# Design review: a minibinder for a Microbacterium ribonuclease inhibitor

The target, a ribonuclease inhibitor from Microbacterium: MSDDRRTPRVIEIAGDRIRDIPTLYIELDRALMRGVDWRLGESLDALNDALYGGFGTIEGDEPVTLVWHDFAASAAALGVETTREWLRRRLGDERYAQDRLVADLAALDAGTGMTYLDRVVEVIESHPNIALDRR

The starting design, a 64-residue minibinder: MVRVEDRIIAGNPVRIIYRPDGRVRVLVDRDGEKYLIAFLPPDPDTVEELIKLKLEDLFSLSNL

Structure prediction before any mutation:
């Protein structure tokens, strides 16, 4: 344990419980919305808002370490195939920016695209008070 | 400060919370399940359309 003056609060994510996007959000609800009657809608924006604080279990800018157990299993479960299916569900639906979806799918096929887990990590790391500990 | 608005959007009762930093938080109670939706709109005129989009995305998964 680090011996600094503001010991980060530890929140643990059970990565072996994550098999797809719905089970990811079930686990994120358990970890981030404990004691709160509201659940995350299955979206990166809702996750971002919960990490911003003031609604879920995280308060303001308190220092937090998110310990993600079995991160590799989560990365496999939320990898290229899961991400491709997630993007393809939106094809043909004019409410989503179709040229962006096509570009994202092309990047996945080229091996340069972000997986769903990559997007989750990006959201987490955009919060300077939150450290991600991958285990 | 925080502004709160209760509306029905796409047939769903919602509570819209406009935060001072421009973020929009939406609380949705559907069939006894309570959901948080959040986003940062590109402009105020798009809020309702974005809520519709997020509700439809959310509830297509809840049609199980």
């Amino acid at each position: 344990m680090s011996d600094d003056r503001r010991t980060p609060r530890v929140i643990e994510i059970a990565g072996d419980r994550i098999r797809d996007i719905p089970t990811l959000y079930i686990e994120l609800d358990r970890a981030l919305m404990r004691g709160v009657d509201w659940r995350l809608g299955e979206s990166l924006d809702a996750l971002n808002d919960a990490l911003y604080g003031g609604f879920g279990t995280i308060e303001g800018d308190e220092p937090v370490t998110l310990v993600w157990h079995d991160f590799a299993a989560s990365a496999a479960a939320l990898g290229v195939e899961t991400t491709r299916e997630w993007l393809r569900r939106r094809l043909g639906d004019e409410r989503y920016a179709q040229d962006r979806l096509v570009a994202d799918l092309a990047a996945l096929d080229a091996g340069t695209g972000m997986t769903y887990l990559d997007r989750v990590v990006e959201v987490i790391e955009s919060h300077p008070n939150i450290a991600l500990d991958r285990r | 400060m925080v502004r709160v608005e209760d509306r029905i959007i796409a047939g769903n009762p919602v509570r819209i919370i406009y935060r001072p930093d421009g973020r929009v938080r939406v609380l949705v109670d559907r069939d006894g399940e309570k959901y948080l939706i959040a986003f940062l709109p590109p402009d105020p005129d798009t809020v309702e359309e974005l809520i519709k989009l997020k509700l439809e995305d959310l509830f297509s998964l809840s049609n199980l």

The site on the target combined loops with helices. One loop stretch included M33 and D37 through E42, followed by helical D45, A46, N48, D49 and Y52, then loop residues G53 and F55. Helical P22, W86, R89 and R90 lay at the site too, as did loop residues D93, R95 and Y96.

All structures and outcomes here came from computation, not experiment. Each mutant was compared with the parent sequence, meaning the best design up to that point. Changed positions always belong to the binder.

## 1. Positions 25 and 57

The way I see it, R to E at position 25 with D to P at position 57 was a predicted loss for binding. Neither the start nor this mutant could be placed reliably on the target, so contacts offered no explanation. One change reversed a charge on strand 3, and the other put proline, which often disrupts helices, into the helix.

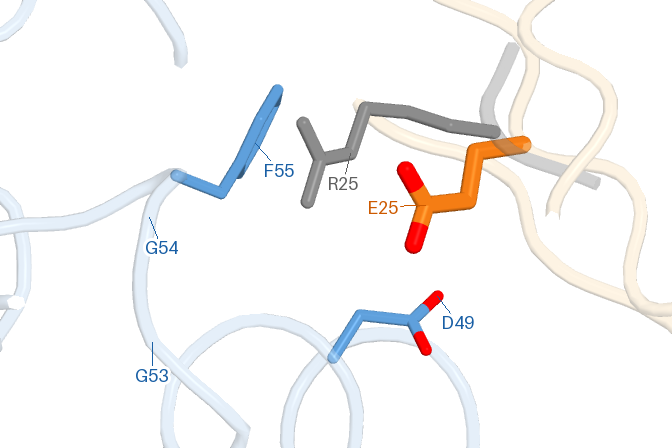
R to E at position 25 near the target's D49 and F55, with the old side chain gray, the new one orange and target residues blue. Throughout, dashed lines are the polar contacts of just the one model drawn; a bond that most other predictions lack is treated as absent in the text.

## 2. Position 35

The mutant with Y to W at position 35 looked like a better binder than the parent sequence in the prediction. A credible pose emerged, with this strand 4 tryptophan lying against the target's R39, L40 and G41. Its larger ring plausibly covered more of that loop. This became the parent sequence.

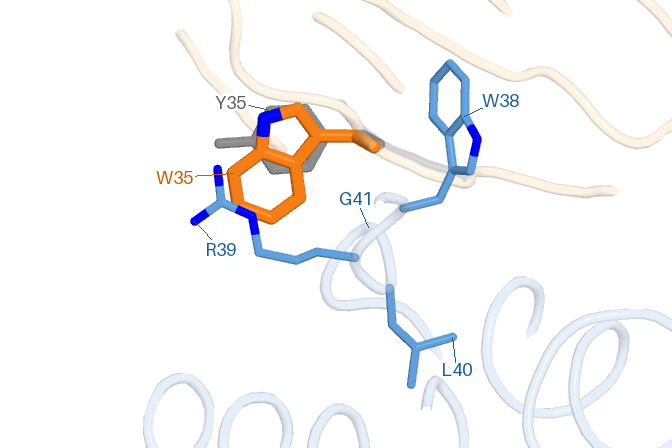
Y to W at position 35, with the target's W38, R39, L40 and G41.

## 3. Positions 36 and 53

For L to I at position 36 with L to F at position 53, the binding outlook was likely negative, as modelled. The pose became uncertain. On strand 4, L36 had nestled against the target's M33, A46, D49 and F55, its backbone hydrogen-bonded to that of R39 and G41. The binder's helical L53 had rested on the target's R95 and Y96. Both replacements were hydrophobic, suggesting that shape mattered at one or both positions.

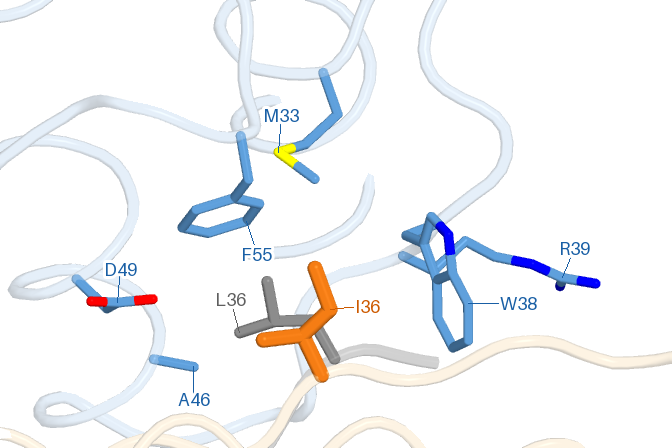
L to I at position 36, with the target's M33, A46, D49 and F55.

## 4. Positions 36 and 54

Changing L to H at position 36 and K to Y at position 54 was predicted to compromise binding. No dependable pose remained. Histidine brought polarity to a largely hydrophobic contact, while tyrosine removed the helical lysine that had formed a salt bridge with the target's D45. Either could have been responsible.

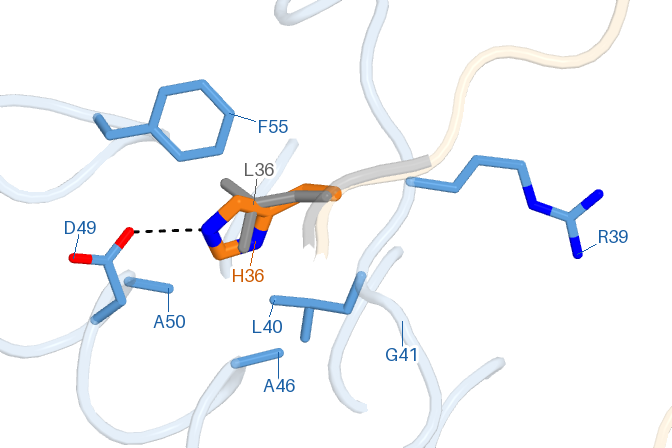
L to H at position 36, with the target's L40, A46, D49 and F55.

## 5. Positions 19 and 34

I read R to Y at position 19 with K to E at position 34 as a large predicted loss. The model no longer settled on a pose. R19, on strand 2, had formed a salt bridge with the target's D49. K34, on strand 4, had lain against the target's D37 and W38 and made a backbone hydrogen bond with R39. An acid beside D37 may have been repelled.

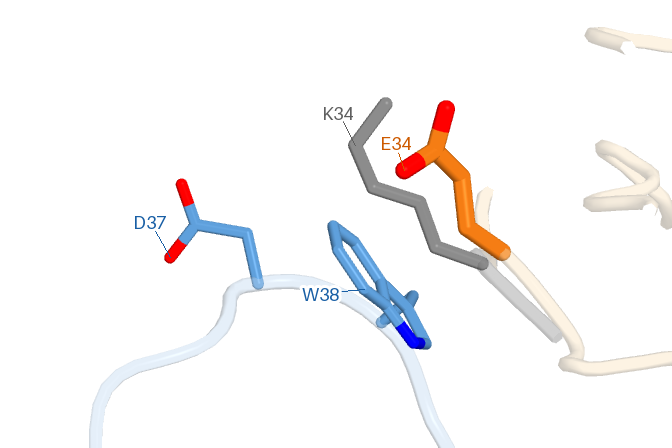
K to E at position 34, with the target's D37 and W38.

## 6. Positions 19 and 34

With R to F at position 19 and K to D at position 34, the mutant looked like a worse predicted binder than the parent sequence. Its placement was again unreliable. The same pairing of aromatic and acid removed positive charge facing the target's D49 and D37, and the two effects remained unseparated.

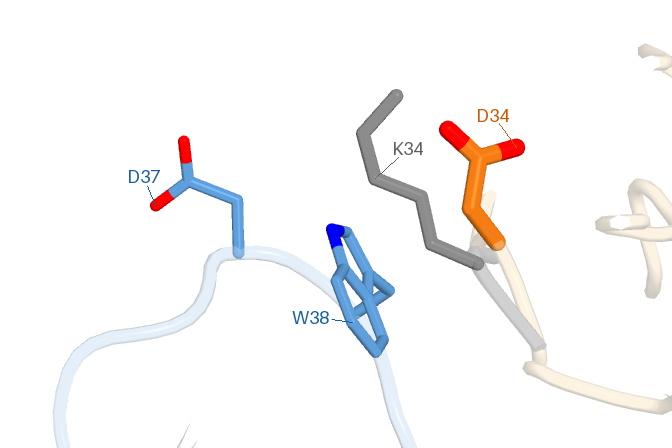
K to D at position 34, with the target's D37 and W38.

## 7. Position 23

R to F at position 23 had a likely neutral outlook for predicted binding. This strand 3 arginine had touched and hydrogen-bonded to the target's Y52. Phenylalanine leaned on the target's D45 instead, while the binder's R19 took up packing against Y52, perhaps compensating. The parent sequence stayed.

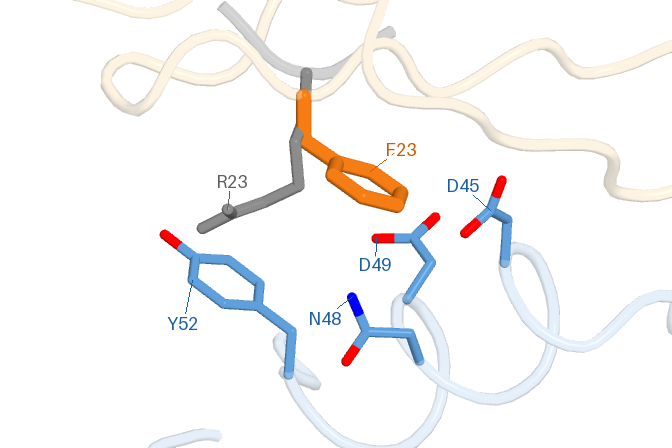
R to F at position 23, with the target's D45, N48, D49 and Y52.

## 8. Positions 19 and 61

Changing R to M at position 19 and L to V at position 61 left expected binding about the same. Methionine made no lasting target contact, nor did either residue at helix position 61. The binder's R23 inherited the salt bridge to the target's D49. R19 thus seemed replaceable, which pointed toward the acids at 34 in mutants 5 and 6, although aromatics at 19 could also have hurt. Neither change was kept.

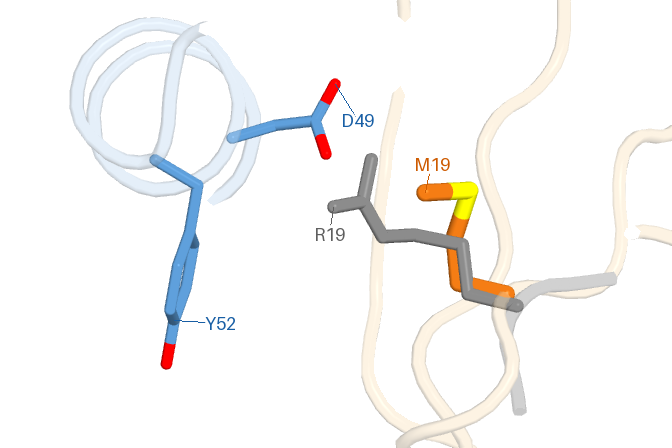
R to M at position 19, with the target's D49 and Y52.

## 9. Position 28

To my eye, V to Y at position 28 was a loss for predicted binding. The strand 3 valine had only grazed the target's W38, yet with tyrosine the pose was in doubt. So faint a contact explained little, though the larger ring may have crowded the binder's own fold.

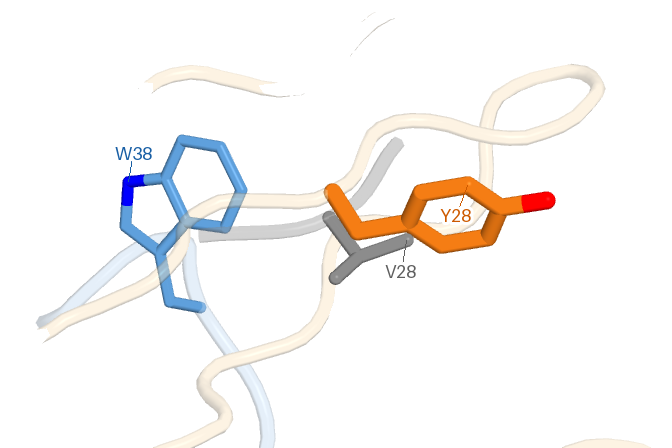
V to Y at position 28, with the target's W38.

## 10. Position 53

The mutant with L to A at position 53 looked like a weaker binder than the parent sequence in the model. Leucine had reached both R95 and Y96 on the target, whereas alanine reached only R95. Losing hydrophobic contact with the tyrosine ring was the likely cost.

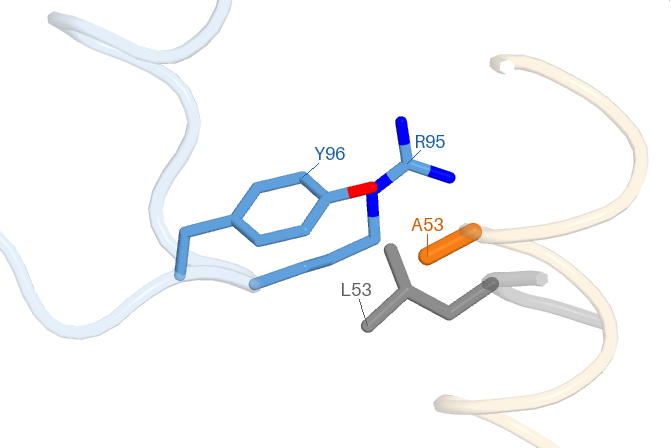
L to A at position 53, with the target's R95 and Y96.

## 11. Position 25

For R to M at position 25, the computed binding outlook was likely negative. Arginine had lain against the target's D49 and F55 and formed a salt bridge with D49. Methionine offered a long, flexible chain without the charge, and no convincing pose survived, suggesting that the charge mattered.

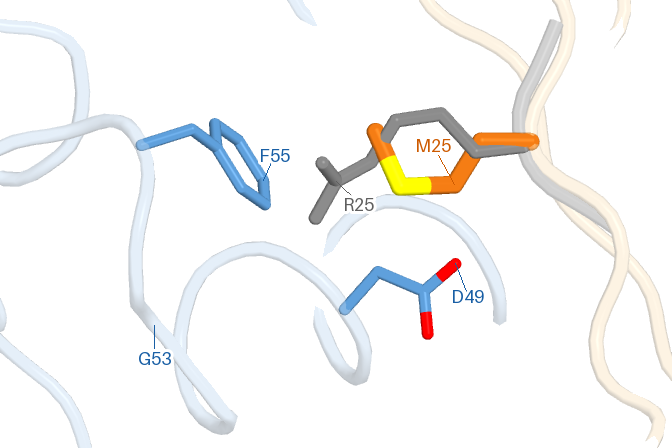
R to M at position 25, with the target's D49, G53 and F55.

## 12. Positions 25 and 39

Changing R to L at position 25 and F to Y at position 39 would probably compromise binding, according to the model. The pose was again unresolved. Leucine could not form a salt bridge with the target's D49, while the binder's F39, on strand 4, had merely brushed the target's D45. The lost charge fitted the previous result, though the added hydroxyl could have contributed.

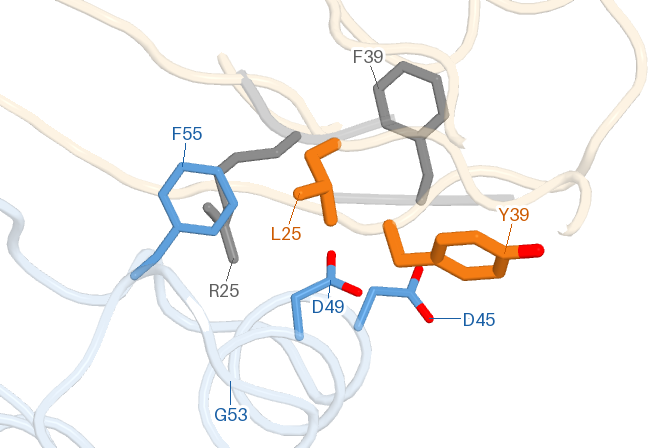
R to L at position 25 and F to Y at position 39, with the target's D45, D49 and F55.

## 13. Position 61

As I see it, L to M at position 61 was a non-event for predicted binding. Leucine had made no persistent contact, while methionine reached the target's I21 and R89. That extra contact near the helix end brought no evident benefit, and the parent sequence stayed.

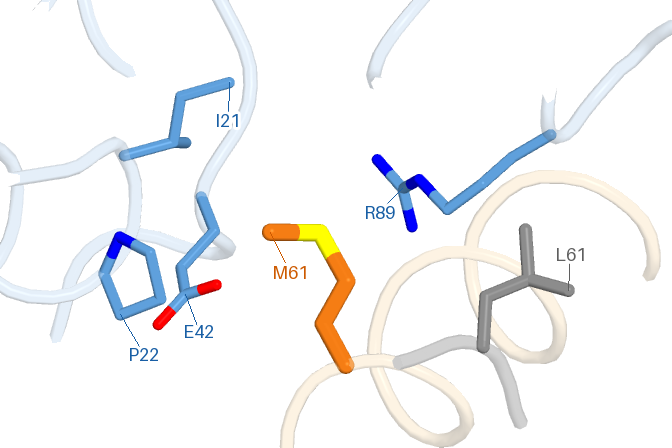
L to M at position 61, with the old binder laid onto the new pose beside the target's I21 and R89.

## 14. Positions 33 and 38

With E to Y at position 33 and A to Y at position 38, the mutant looked like a far worse predicted binder than the parent sequence. It had no trustworthy pose. On strand 4, E33 had lightly touched the target's R39, and A38 had sat against its D49. Tyrosine may not have fitted in alanine's space, but neither change was tested alone.

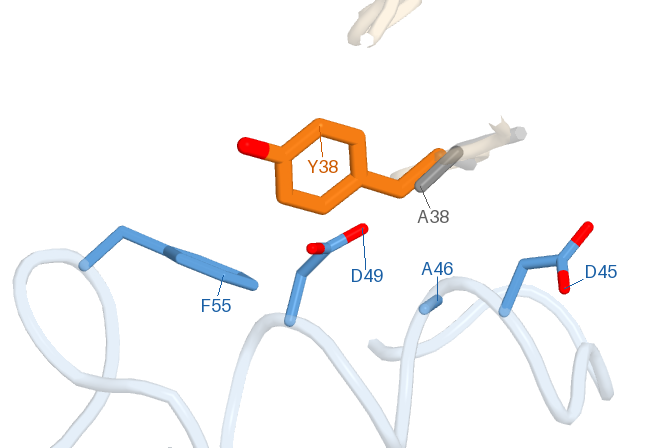
A to Y at position 38, with the target's D45, A46, D49 and F55.

## 15. Positions 29 and 53

D to E at position 29 with L to A at position 53 had a strongly negative outlook for predicted binding. Alanine alone had weakened the design but preserved a pose, and here the pose was lost too. Lengthening the strand 3 acid apparently added harm, which D29's marginal contact with the target's W38 did not explain.

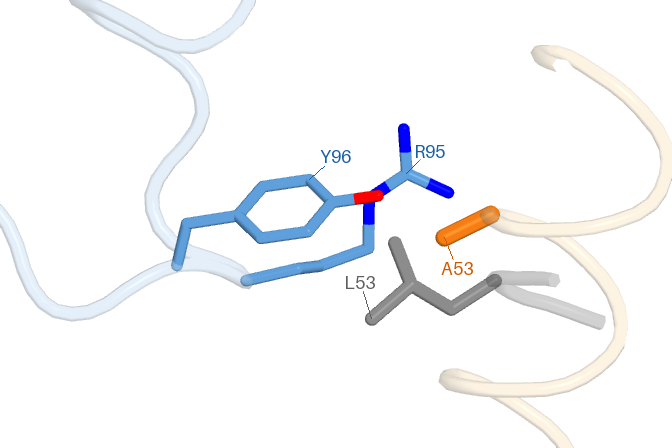
L to A at position 53, with the target's R95 and Y96.

## 16. Positions 57 and 63

Changing D to Y at position 57 and N to S at position 63 was predicted to improve binding. Helix position 57 traded a salt bridge with the target's R90 for packing against R89, and the binder's S60 gained a hydrogen bond to R89. Loop position 63 had no stable contact before or after. A ring lying along arginine was a plausible benefit, though it was not isolated. Both changes entered the parent sequence.

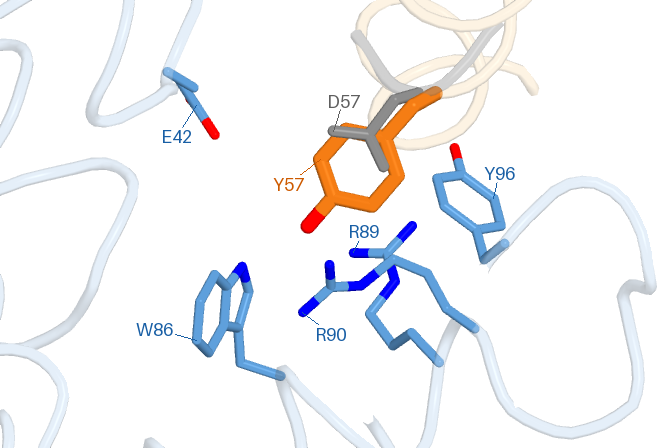
D to Y at position 57, with the target's W86, R89, R90 and Y96.

## 17. Positions 27 and 56

I read L to V at position 27 with E to H at position 56 as a predicted gain for binding. Strand 3 position 27 kept the target's W38 but lost F55. In the helix, position 56 exchanged a salt bridge with the target's R95 for packing on R95 and Y96 and a hydrogen bond to Y96, roles that suit histidine's polar ring.

Elsewhere, the binder's Y57 gained a hydrogen bond involving backbone with the target's Y96. The binder's R25 and L36 shifted their packing from the target's D49 to W38, and the binder's W35 left the target's L40. Both changes were carried forward.

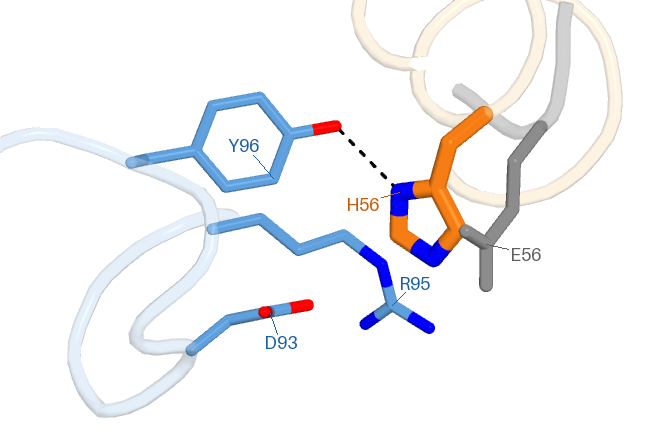
E to H at position 56, with the target's D93, R95 and Y96.

## 18. Positions 27 and 35

The mutant with V to L at position 27 and W to Y at position 35 looked like neither a better nor a worse predicted binder than the parent sequence. The restored residues still met the target's W38 and R39, respectively. The binder's L61 gained the target's R90, while its L36 lost contact with M33 and the backbone bond to G41. This hinted that H56 had driven the preceding gain and that W35 was no longer essential. The parent sequence stayed.

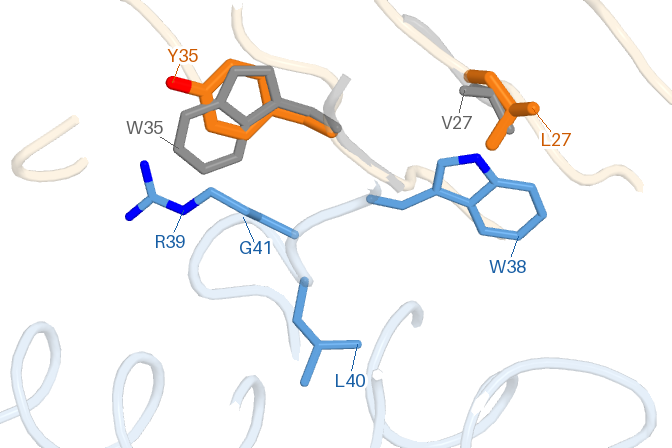
W to Y at position 35 and V to L at position 27, with the target's W38, R39, L40 and G41.

## 19. Positions 53 and 56

For L to Y at position 53 with H to K at position 56, the modelled binding outlook was sharply negative. Tyrosine still lay against the target's R95 and Y96, but lysine gave up histidine's contacts with them for a salt bridge to D93. The binder's Y57 and L61 also lost their hold on the target's Y96. The new ion pair apparently could not replace that network, though either change could have disturbed it.

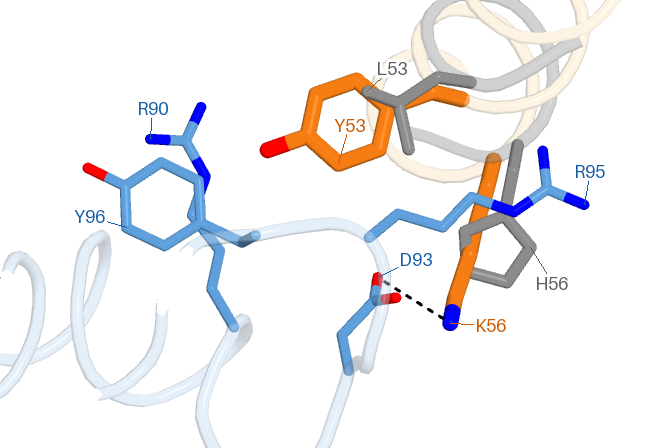
L to Y at position 53 and H to K at position 56, with the target's D93, R95 and Y96.

## The final design and what the target wants

The best design was mutant 17: MVRVEDRIIAGNPVRIIYRPDGRVRVVVDRDGEKWLIAFLPPDPDTVEELIKLKLHYLFSLSSL

It carried V27, W35, H56, Y57 and S63, had a confidently modelled interface, and was predicted to bind far better than the start.

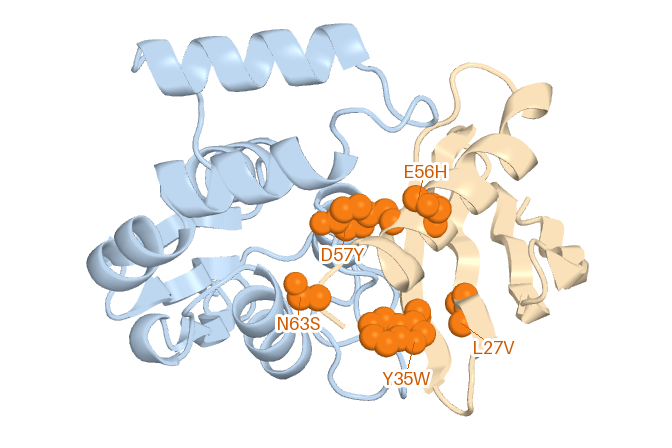
The final complex, with the target pale blue, the binder pale orange and side chains that differ from the start as orange spheres.

The predictions favored a binder strand running along the target's W38 to G41 loop, held by backbone hydrogen bonds from binder positions 34 and 36. Leucine suited 36, against the target's M33, W38, L40 and F55. An aromatic suited 35, against the target's R39, and valine or leucine suited 27, against W38.

Toward the target's acids, the predictions favored positive charge, most clearly R25 paired with D49. The binder's K54 paired with the target's D45, and its K34 was also retained, although neither was tested alone. Positions 19, 23 and 61 tolerated some substitution.

On the binder's helix, the favored arrangement surrounded the target's Y96 with leucine at 53, histidine at 56 and tyrosine at 57. That tyrosine also hydrogen-bonded to the target's W86 and lay against R90. Rings appeared to serve this arginine-rich patch better than the original acids.

The predictions argued against removing the charge at 25, shrinking 53 to alanine or placing tyrosine at 28. On evidence from paired changes only, they also discouraged acids at 34, isoleucine or histidine at 36, bulk at 38, aromatics at 53 and lysine at 56.